# Designing a minibinder against MazF2

The target is the probable endoribonuclease MazF2 from Mycobacterium tuberculosis.

Target sequence: MRRGELWFAATPGGDRPVLVLTRDPVADRIGAVVVVALTRTRRGLVSELELTAVENRVPSDCVVNFDNIHTLPRTAFRRRITRLSPARLHEACQTLRASTGC

Starting binder sequence: MLSKEERYAVEWIVAAMKHDGPMSRSEARTIAKSAIRAKGKEPTEDDIKKIMKELEKNFPKYLLKN

A model of the two together, with the target as the first chain:
Amino acid sequence: MRRGELWFAATPGGDRPVLVLTRDPVADRIGAVVVVALTRTRRGLVSELELTAVENRVPSDCVVNFDNIHTLPRTAFRRRITRLSPARLHEACQTLRASTGC
Amino acid sequence: MLSKEERYAVEWIVAAMKHDGPMSRSEARTIAKSAIRAKGKEPTEDDIKKIMKELEKNFPKYLLKN
Repeated sequence: MRRGELWFAATPGGDRPVLVLTRDPVADRIGAVVVVALTRTRRGLVSELELTAVENRVPSDCVVNFDNIHTLPRTAFRRRITRLSPARLHEACQTLRASTGC
Repeated sequence: MLSKEERYAVEWIVAAMKHDGPMSRSEARTIAKSAIRAKGKEPTEDDIKKIMKELEKNFPKYLLKN
């Protein structure tokens, strides 16, 4: 997996789509990878980044929810879904900064 | 046996239902079509019937009557 990719991965509640945040080339080498879960329900928070289905090549509109951060082992990653554009990944980084107050 | 695209559709829908709550059959069918298209294929009625049959067989409690 590489930074900015969406994957199906095993989270505590079961398999779900996640966004990979751990930077390249570290994501393929380290034992724990930082991800953010995608959710279907939007709450309108500063910690959320909306992904439209057509623009981002995902089956339905969803939200990257930066209040739902995990560290996952590489063995948790099942299937790659797609990769965000550089522009969308930049927006994700801005959203993370906003959600953490950094 | 589900195709690669049909399986992808099921995986996406199941994750959405398990983590974010029940979904109407109408919404599930719409997402199934979009999932097939996201994989570069035009969905057929057979694709959708197979996906819905899989969801109804294995995850019926997550499907609303509509």

All structures and outcomes here are computed predictions, not laboratory measurements.

## A16->Q and H19->D

What follows from A16->Q and H19->D in the binder's first helix?

Predicted affinity falls. Q16 adds packing against target R40, and D19 forms a salt bridge with target R16. However, the histidine's packing on target G13 and G14 and its hydrogen bond to the target D15 backbone disappear, a loss that probably outweighs the gains.

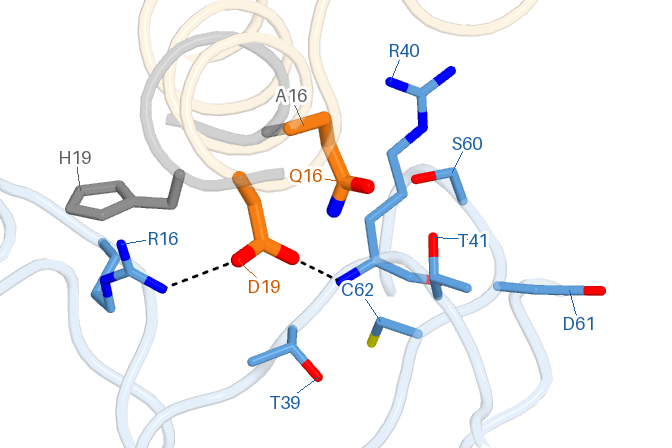
H19->D and A16->Q near target R16, T39 and R40, with old side chains gray, new ones orange and target residues blue. Only one of the repeated predictions is pictured each time, with dashes for its possible hydrogen bonds; only those that persist from model to model count as bonds in the text.

## W12->Y, A15->W and I31->M

How does the binder fare with W12->Y and A15->W in helix 1 and I31->M in helix 2?

It underperforms badly in silico and has no reliable pose. In the parent sequence, W12 lies against target F8, P17, V58, P59, C62 and I81. Shrinking that ring while enlarging nearby A15 may spoil the fit, though no substitution is isolated.

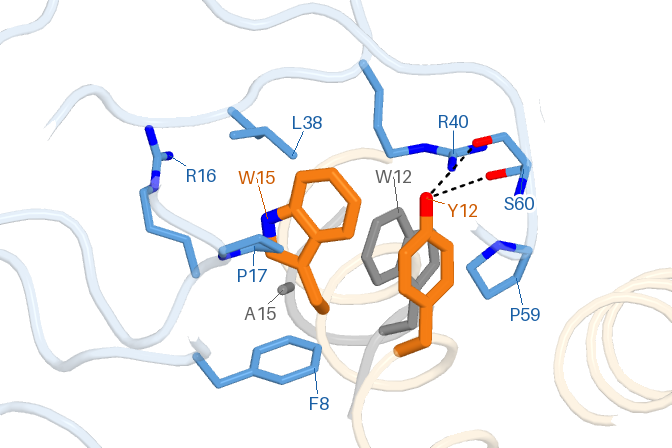
W12->Y and A15->W with target F8, R16, P17 and P59.

## Y8->W and D20->S

What do Y8->W and D20->S do in helix 1?

The modelled interaction gets much weaker, and the binder's placement becomes uncertain. Originally, Y8 rests against target F8, P59 and I81, while D20 hydrogen-bonds to the target R40 backbone. Tryptophan may be too bulky, or serine too short.

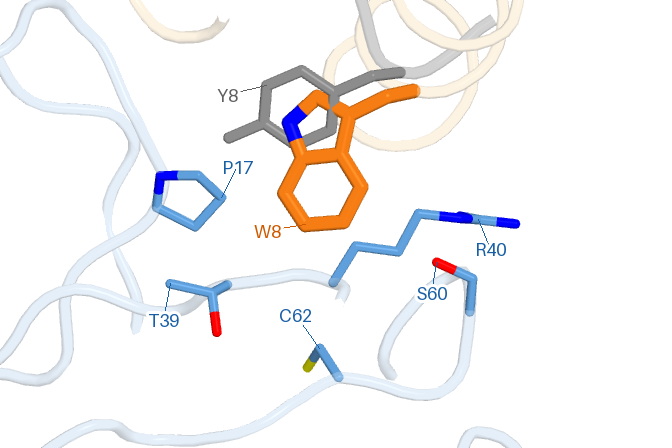
Y8->W near target P17, R40 and S60, with the old binder overlaid on the new pose.

## Y8->E and W12->I

What happens when helix 1 takes Y8->E and W12->I?

Predicted affinity falls sharply, with no dependable pose. Both original rings cover the nonpolar patch around target F8, P59 and I81, which a charged glutamate and a smaller, branched isoleucine probably match poorly.

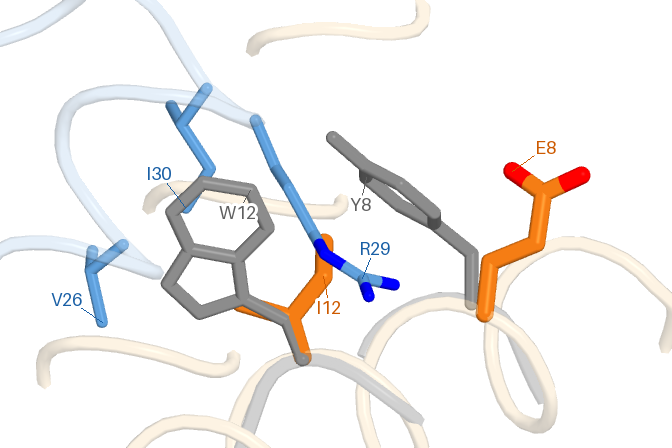
W12->I and Y8->E near target V26, R29 and I30, with the old binder overlaid on the new pose.

## Y8->F, A35->G and K39->A

How does Y8->F in helix 1 combine with A35->G and K39->A in helix 2?

The design underperforms heavily in silico and cannot be placed with confidence. Glycine removes the methyl group touching target P59 and may loosen the helix, whereas K39 only grazes the target and F8 keeps the binder's aromatic ring. The cause remains unresolved.

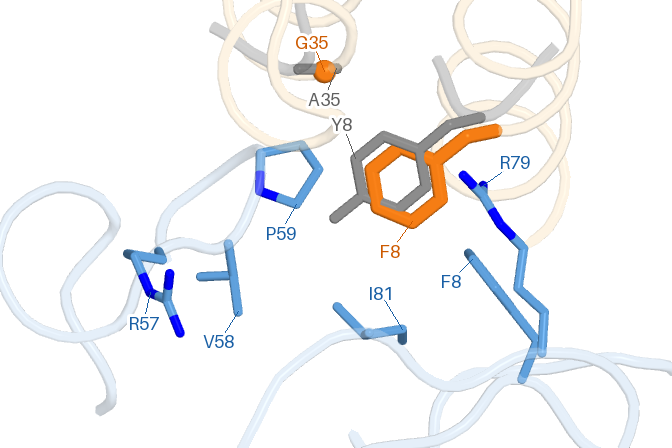
Y8->F and A35->G with target F8, P59 and I81.

## E11->M, A16->M and A38->V

What comes of E11->M and A16->M in helix 1, with A38->V in helix 2?

Predicted affinity rises, and all three enter the parent sequence. M11 trades a salt bridge with target R79 for packing against it, while still touching target F8. Where the alanines hardly reach the target, M16 meets its P17 and R40, and V38 its R57. Arginine has a hydrocarbon stem, so wider nonpolar coverage plausibly explains the joint gain.

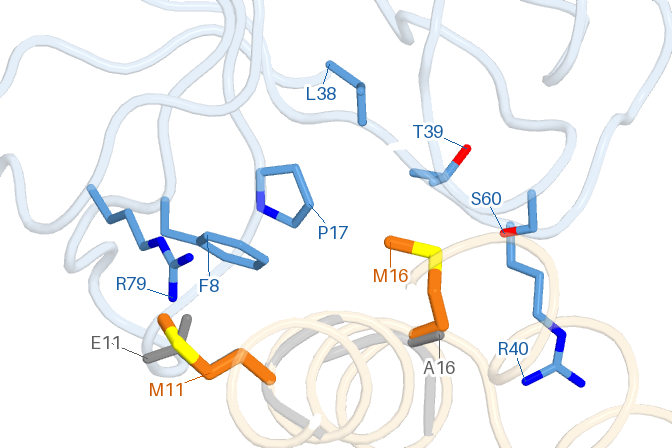
E11->M and A16->M with target F8, P17, R40 and R79.

## I31->T and S34->N

Where do I31->T and S34->N in helix 2 leave the design?

Predicted affinity is about level, and neither is kept. T31 still touches target P59 and S60, and N34 preserves serine's hydrogen bond to the target P59 backbone, so the replacements appear to do similar jobs.

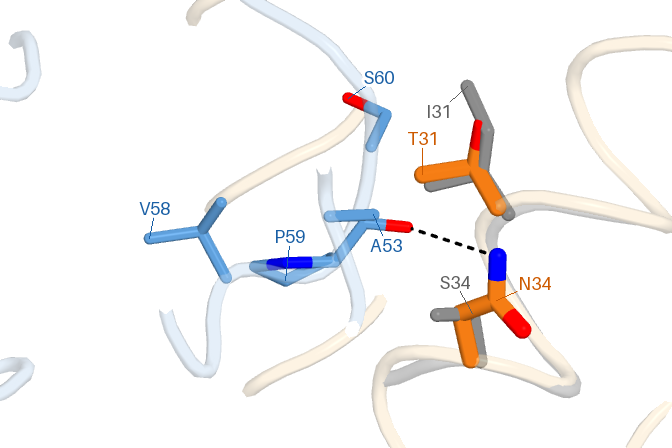
I31->T and S34->N beside target P59 and S60.

## H19->Y and V38->A

What is the effect of H19->Y in helix 1 and V38->A in helix 2?

The modelled interaction gets far weaker. Y19 finds a hydrogen bond to target N68 but gives up histidine's contacts with target G13, G14 and D15. A38 loses valine's packing on target R57. Either loss could contribute.

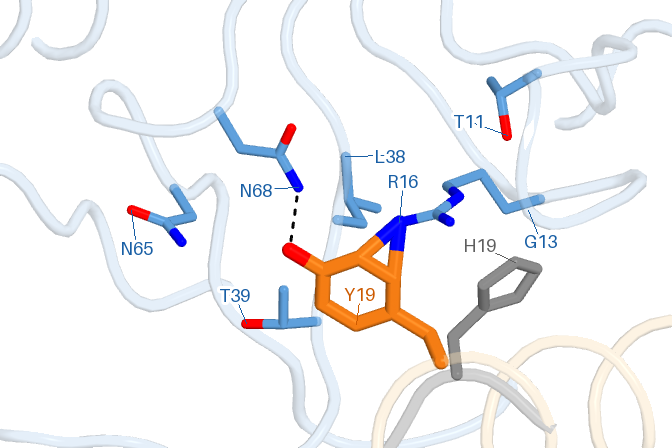
H19->Y among target G13, R16, T39 and N68.

## M11->F and M23->Y

How does the design respond to M11->F in helix 1 and M23->Y in the following loop?

Predicted affinity falls steeply. The rings keep the methionines' partners: target F8 and R79 for F11, and target R40 for Y23. Elsewhere, binder Y8 loses target R79 and I81, and binder H19 loses its hydrogen bond to target R16. Rigid rings may displace neighbors that flexible methionines accommodate.

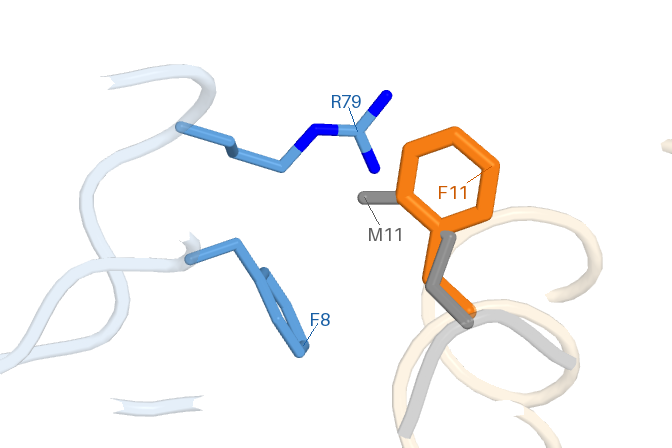
M11->F beside target F8 and R79.

## Y8->F and N58->H

What results from Y8->F in helix 1 and N58->H in helix 3?

The modelled interaction gets slightly stronger, and both carry forward. Binder F8 retains tyrosine's contacts with target F8, P59, R79 and I81, while binder position 58 has no steady contact before or after. This mostly nonpolar patch seems not to need the hydroxyl, suggesting that the earlier loss with Y8->F involves its companion substitutions.

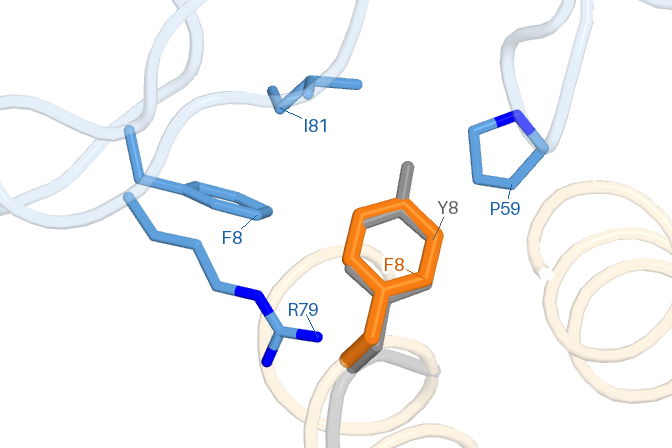
Y8->F against target F8, P59, R79 and I81.

## S34->N and A35->G

What happens with S34->N and A35->G, neighbors in helix 2?

The design underperforms in silico. N34 loses serine's hydrogen bond to the target P59 backbone, and G35 only skims that proline. Binder V38 also loses target R57 and V58, suggesting that this stretch of helix sits less snugly.

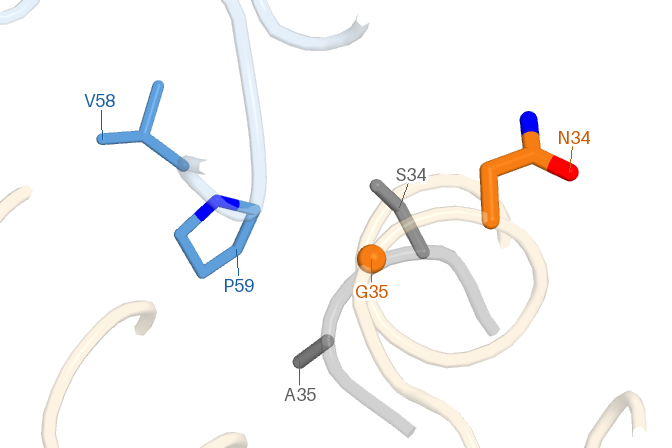
S34->N and A35->G beside target V58 and P59.

## W12->F, M23->V and I31->Y

How do W12->F in helix 1, M23->V in the loop and I31->Y in helix 2 fare together?

Predicted affinity falls greatly, leaving no trustworthy pose. Phenylalanine is smaller than tryptophan and lacks a side-chain donor for hydrogen bonding to target S60. That may matter, although the other substitutions also alter residues touching target R40 and P59.

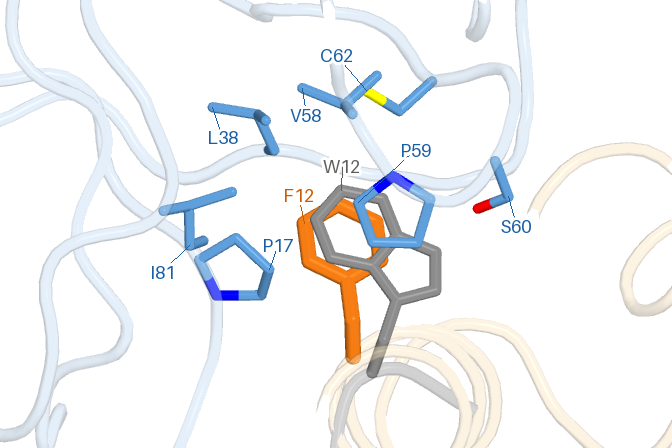
W12->F with target P17, P59, S60 and C62.

## M11->R, W12->I and D20->Q

What do M11->R, W12->I and D20->Q, all in helix 1, bring?

The modelled interaction gets much weaker, and the pose is unreliable. R11 puts positive charge where methionine meets target R79, I12 removes the broad ring, and Q20 alters a partner of target R40. Each is a plausible cost.

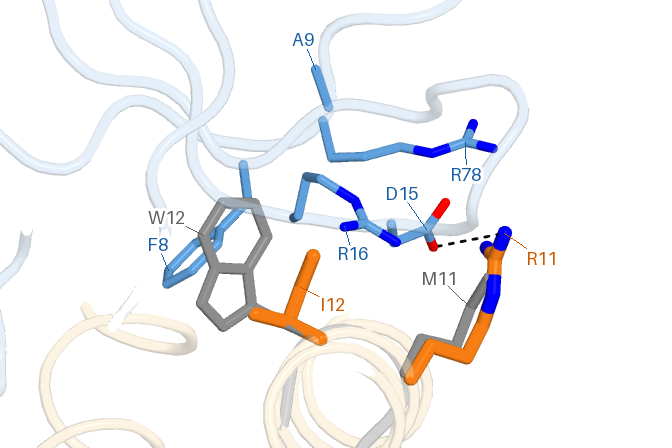
W12->I and M11->R near target F8, R16 and R78, with the old binder overlaid on the new pose.

## K4->D and I31->T

What follows from K4->D early in helix 1 and I31->T in helix 2?

The design outperforms the parent sequence in silico and replaces it. D4 forms a salt bridge with target R79, where lysine offers a backbone hydrogen bond. T31 keeps target P59 but loses target S60. Charge pairing is the likelier explanation, since the earlier trial containing I31->T is neutral, but D4 is never tested alone.

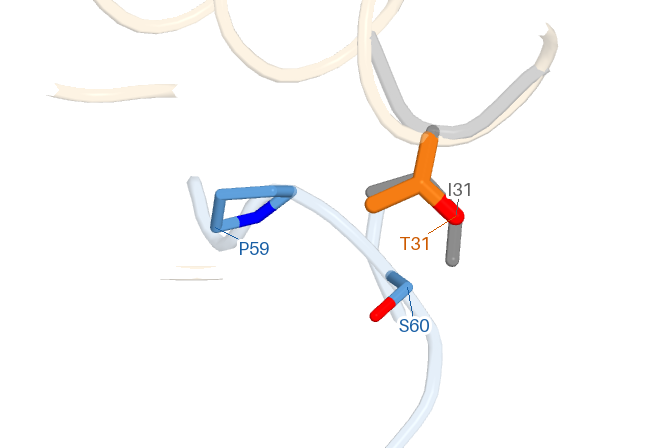
I31->T beside target P59 and S60.

## S34->N and A35->G with D4 and T31 present

How do S34->N and A35->G in helix 2 behave in this parent sequence?

Predicted affinity is essentially unchanged, and the pair is not adopted. G35 again has little contact with target P59, but this time N34 keeps the hydrogen bond to that residue's backbone. The pair's effect apparently depends on the surrounding sequence.

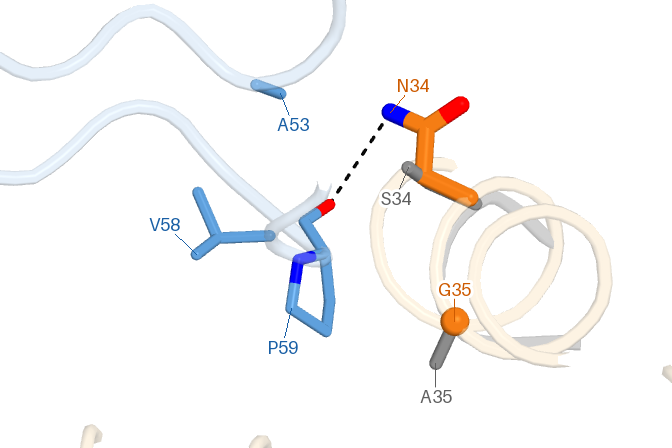
S34->N and A35->G with target A53, V58 and P59.

## T31->E and V38->D

What happens when helix 2 takes T31->E and V38->D?

The modelled interaction gets weaker. E31 exchanges packing on target P59 for a salt bridge with target R40 and a hydrogen bond to target S60. D38 hydrogen-bonds to the target V58 backbone but loses target R57. The new bonds may not repay the lost packing and the cost of stripping water from charged groups.

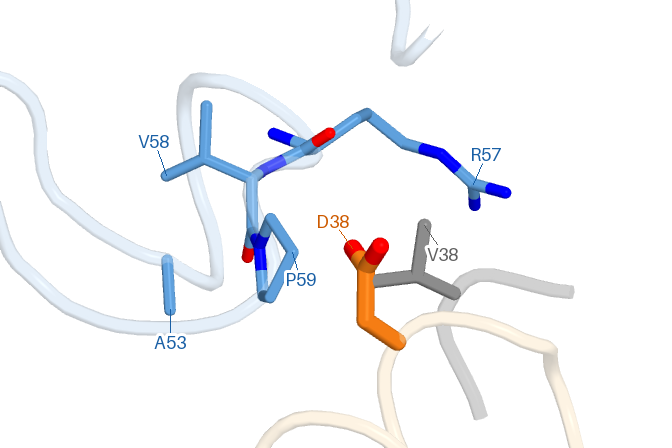
V38->D near target R57, V58 and P59.

## H19->N and A35->F

Where do H19->N in helix 1 and A35->F in helix 2 lead?

Predicted affinity falls a long way. N19 still hydrogen-bonds to target R16 but misses target G13, G14 and D15. F35 stays on target P59, while binder F8 loses that proline and binder D4 loses its salt bridge. Shorter reach at one site and crowding at the other could both contribute.

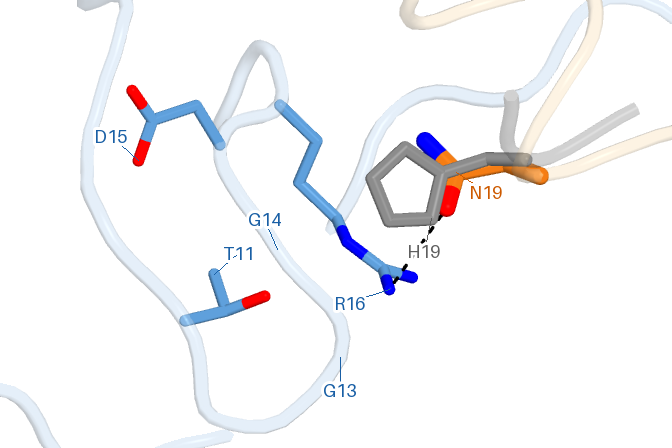
H19->N with target G13, G14, D15 and R16.

## W12->Y and H19->L

What is the result of W12->Y and H19->L in helix 1?

The design underperforms severely in silico. Y12 retains target F8, P59 and the S60 hydrogen bond, but loses target P17, V58, C62 and I81. L19 touches target R16 and T39 without histidine's hydrogen bonds. Both sites appear less well matched.

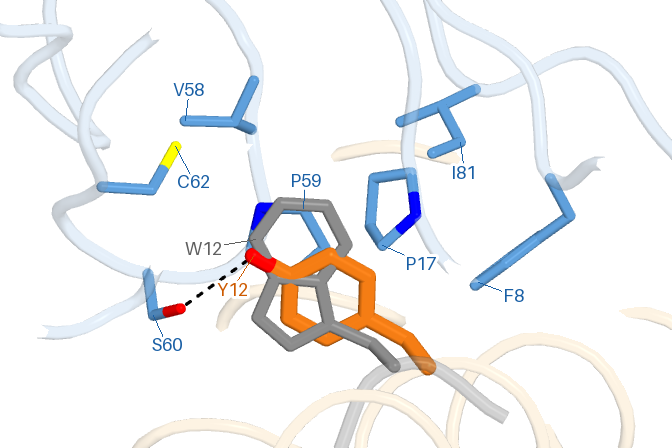
W12->Y among target F8, P17, P59, S60 and I81.

## T31->F and S34->L

How does the binder fare with T31->F and S34->L in helix 2?

The modelled interaction gets far weaker. F31 touches target S60 instead of P59, and L34 cannot make serine's hydrogen bond to the target P59 backbone. Binder V38 also loses that proline, so the added bulk may push the helix away.

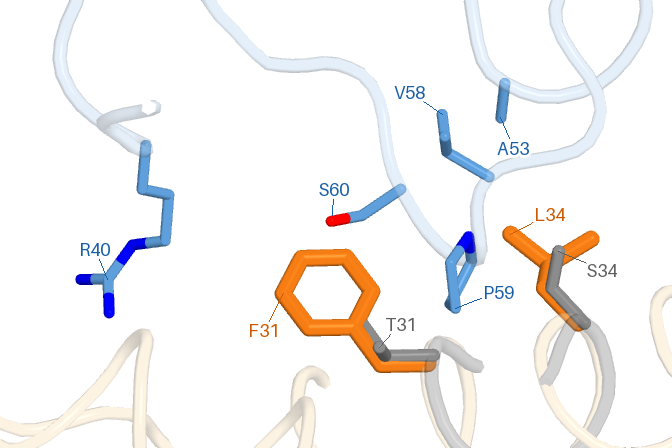
T31->F and S34->L near target V58, P59 and S60.

## The resulting design

The best design carries K4->D, Y8->F, E11->M, A16->M, I31->T, A38->V and N58->H. It far outperforms the starting sequence in silico, with a confidently predicted interface.

Final binder sequence: MLSDEERFAVMWIVAMMKHDGPMSRSEARTTAKSAIRVKGKEPTEDDIKKIMKELEKHFPKYLLKN

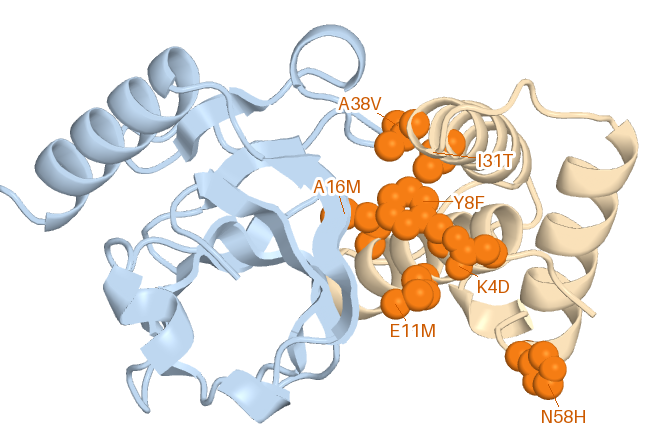
The final complex, with the target pale blue, the binder pale orange and substituted side chains as orange spheres.

## What MazF2 wants from a binder

The predictions favor tryptophan at binder position 12, covering the nonpolar surface around target F8, P17 and P59, and histidine at 19, reaching target G13 through R16. Every trial replacing either lowers predicted affinity, though always alongside other substitutions.

Around these, they favor phenylalanine at binder position 8, flexible methionines at 11 and 16, valine at 38, and aspartate at 4 facing target R79. Binder residues 20 through 23 and E27 engage target R40, while the binder's compact T31, S34 and A35 fit against target P59.

The modelled results argue against bulky residues at binder positions 31, 34 and 35, paired acids at 31 and 38, and paired aromatic rings at 11 and 23. They also caution against gaining a salt bridge at the expense of established packing.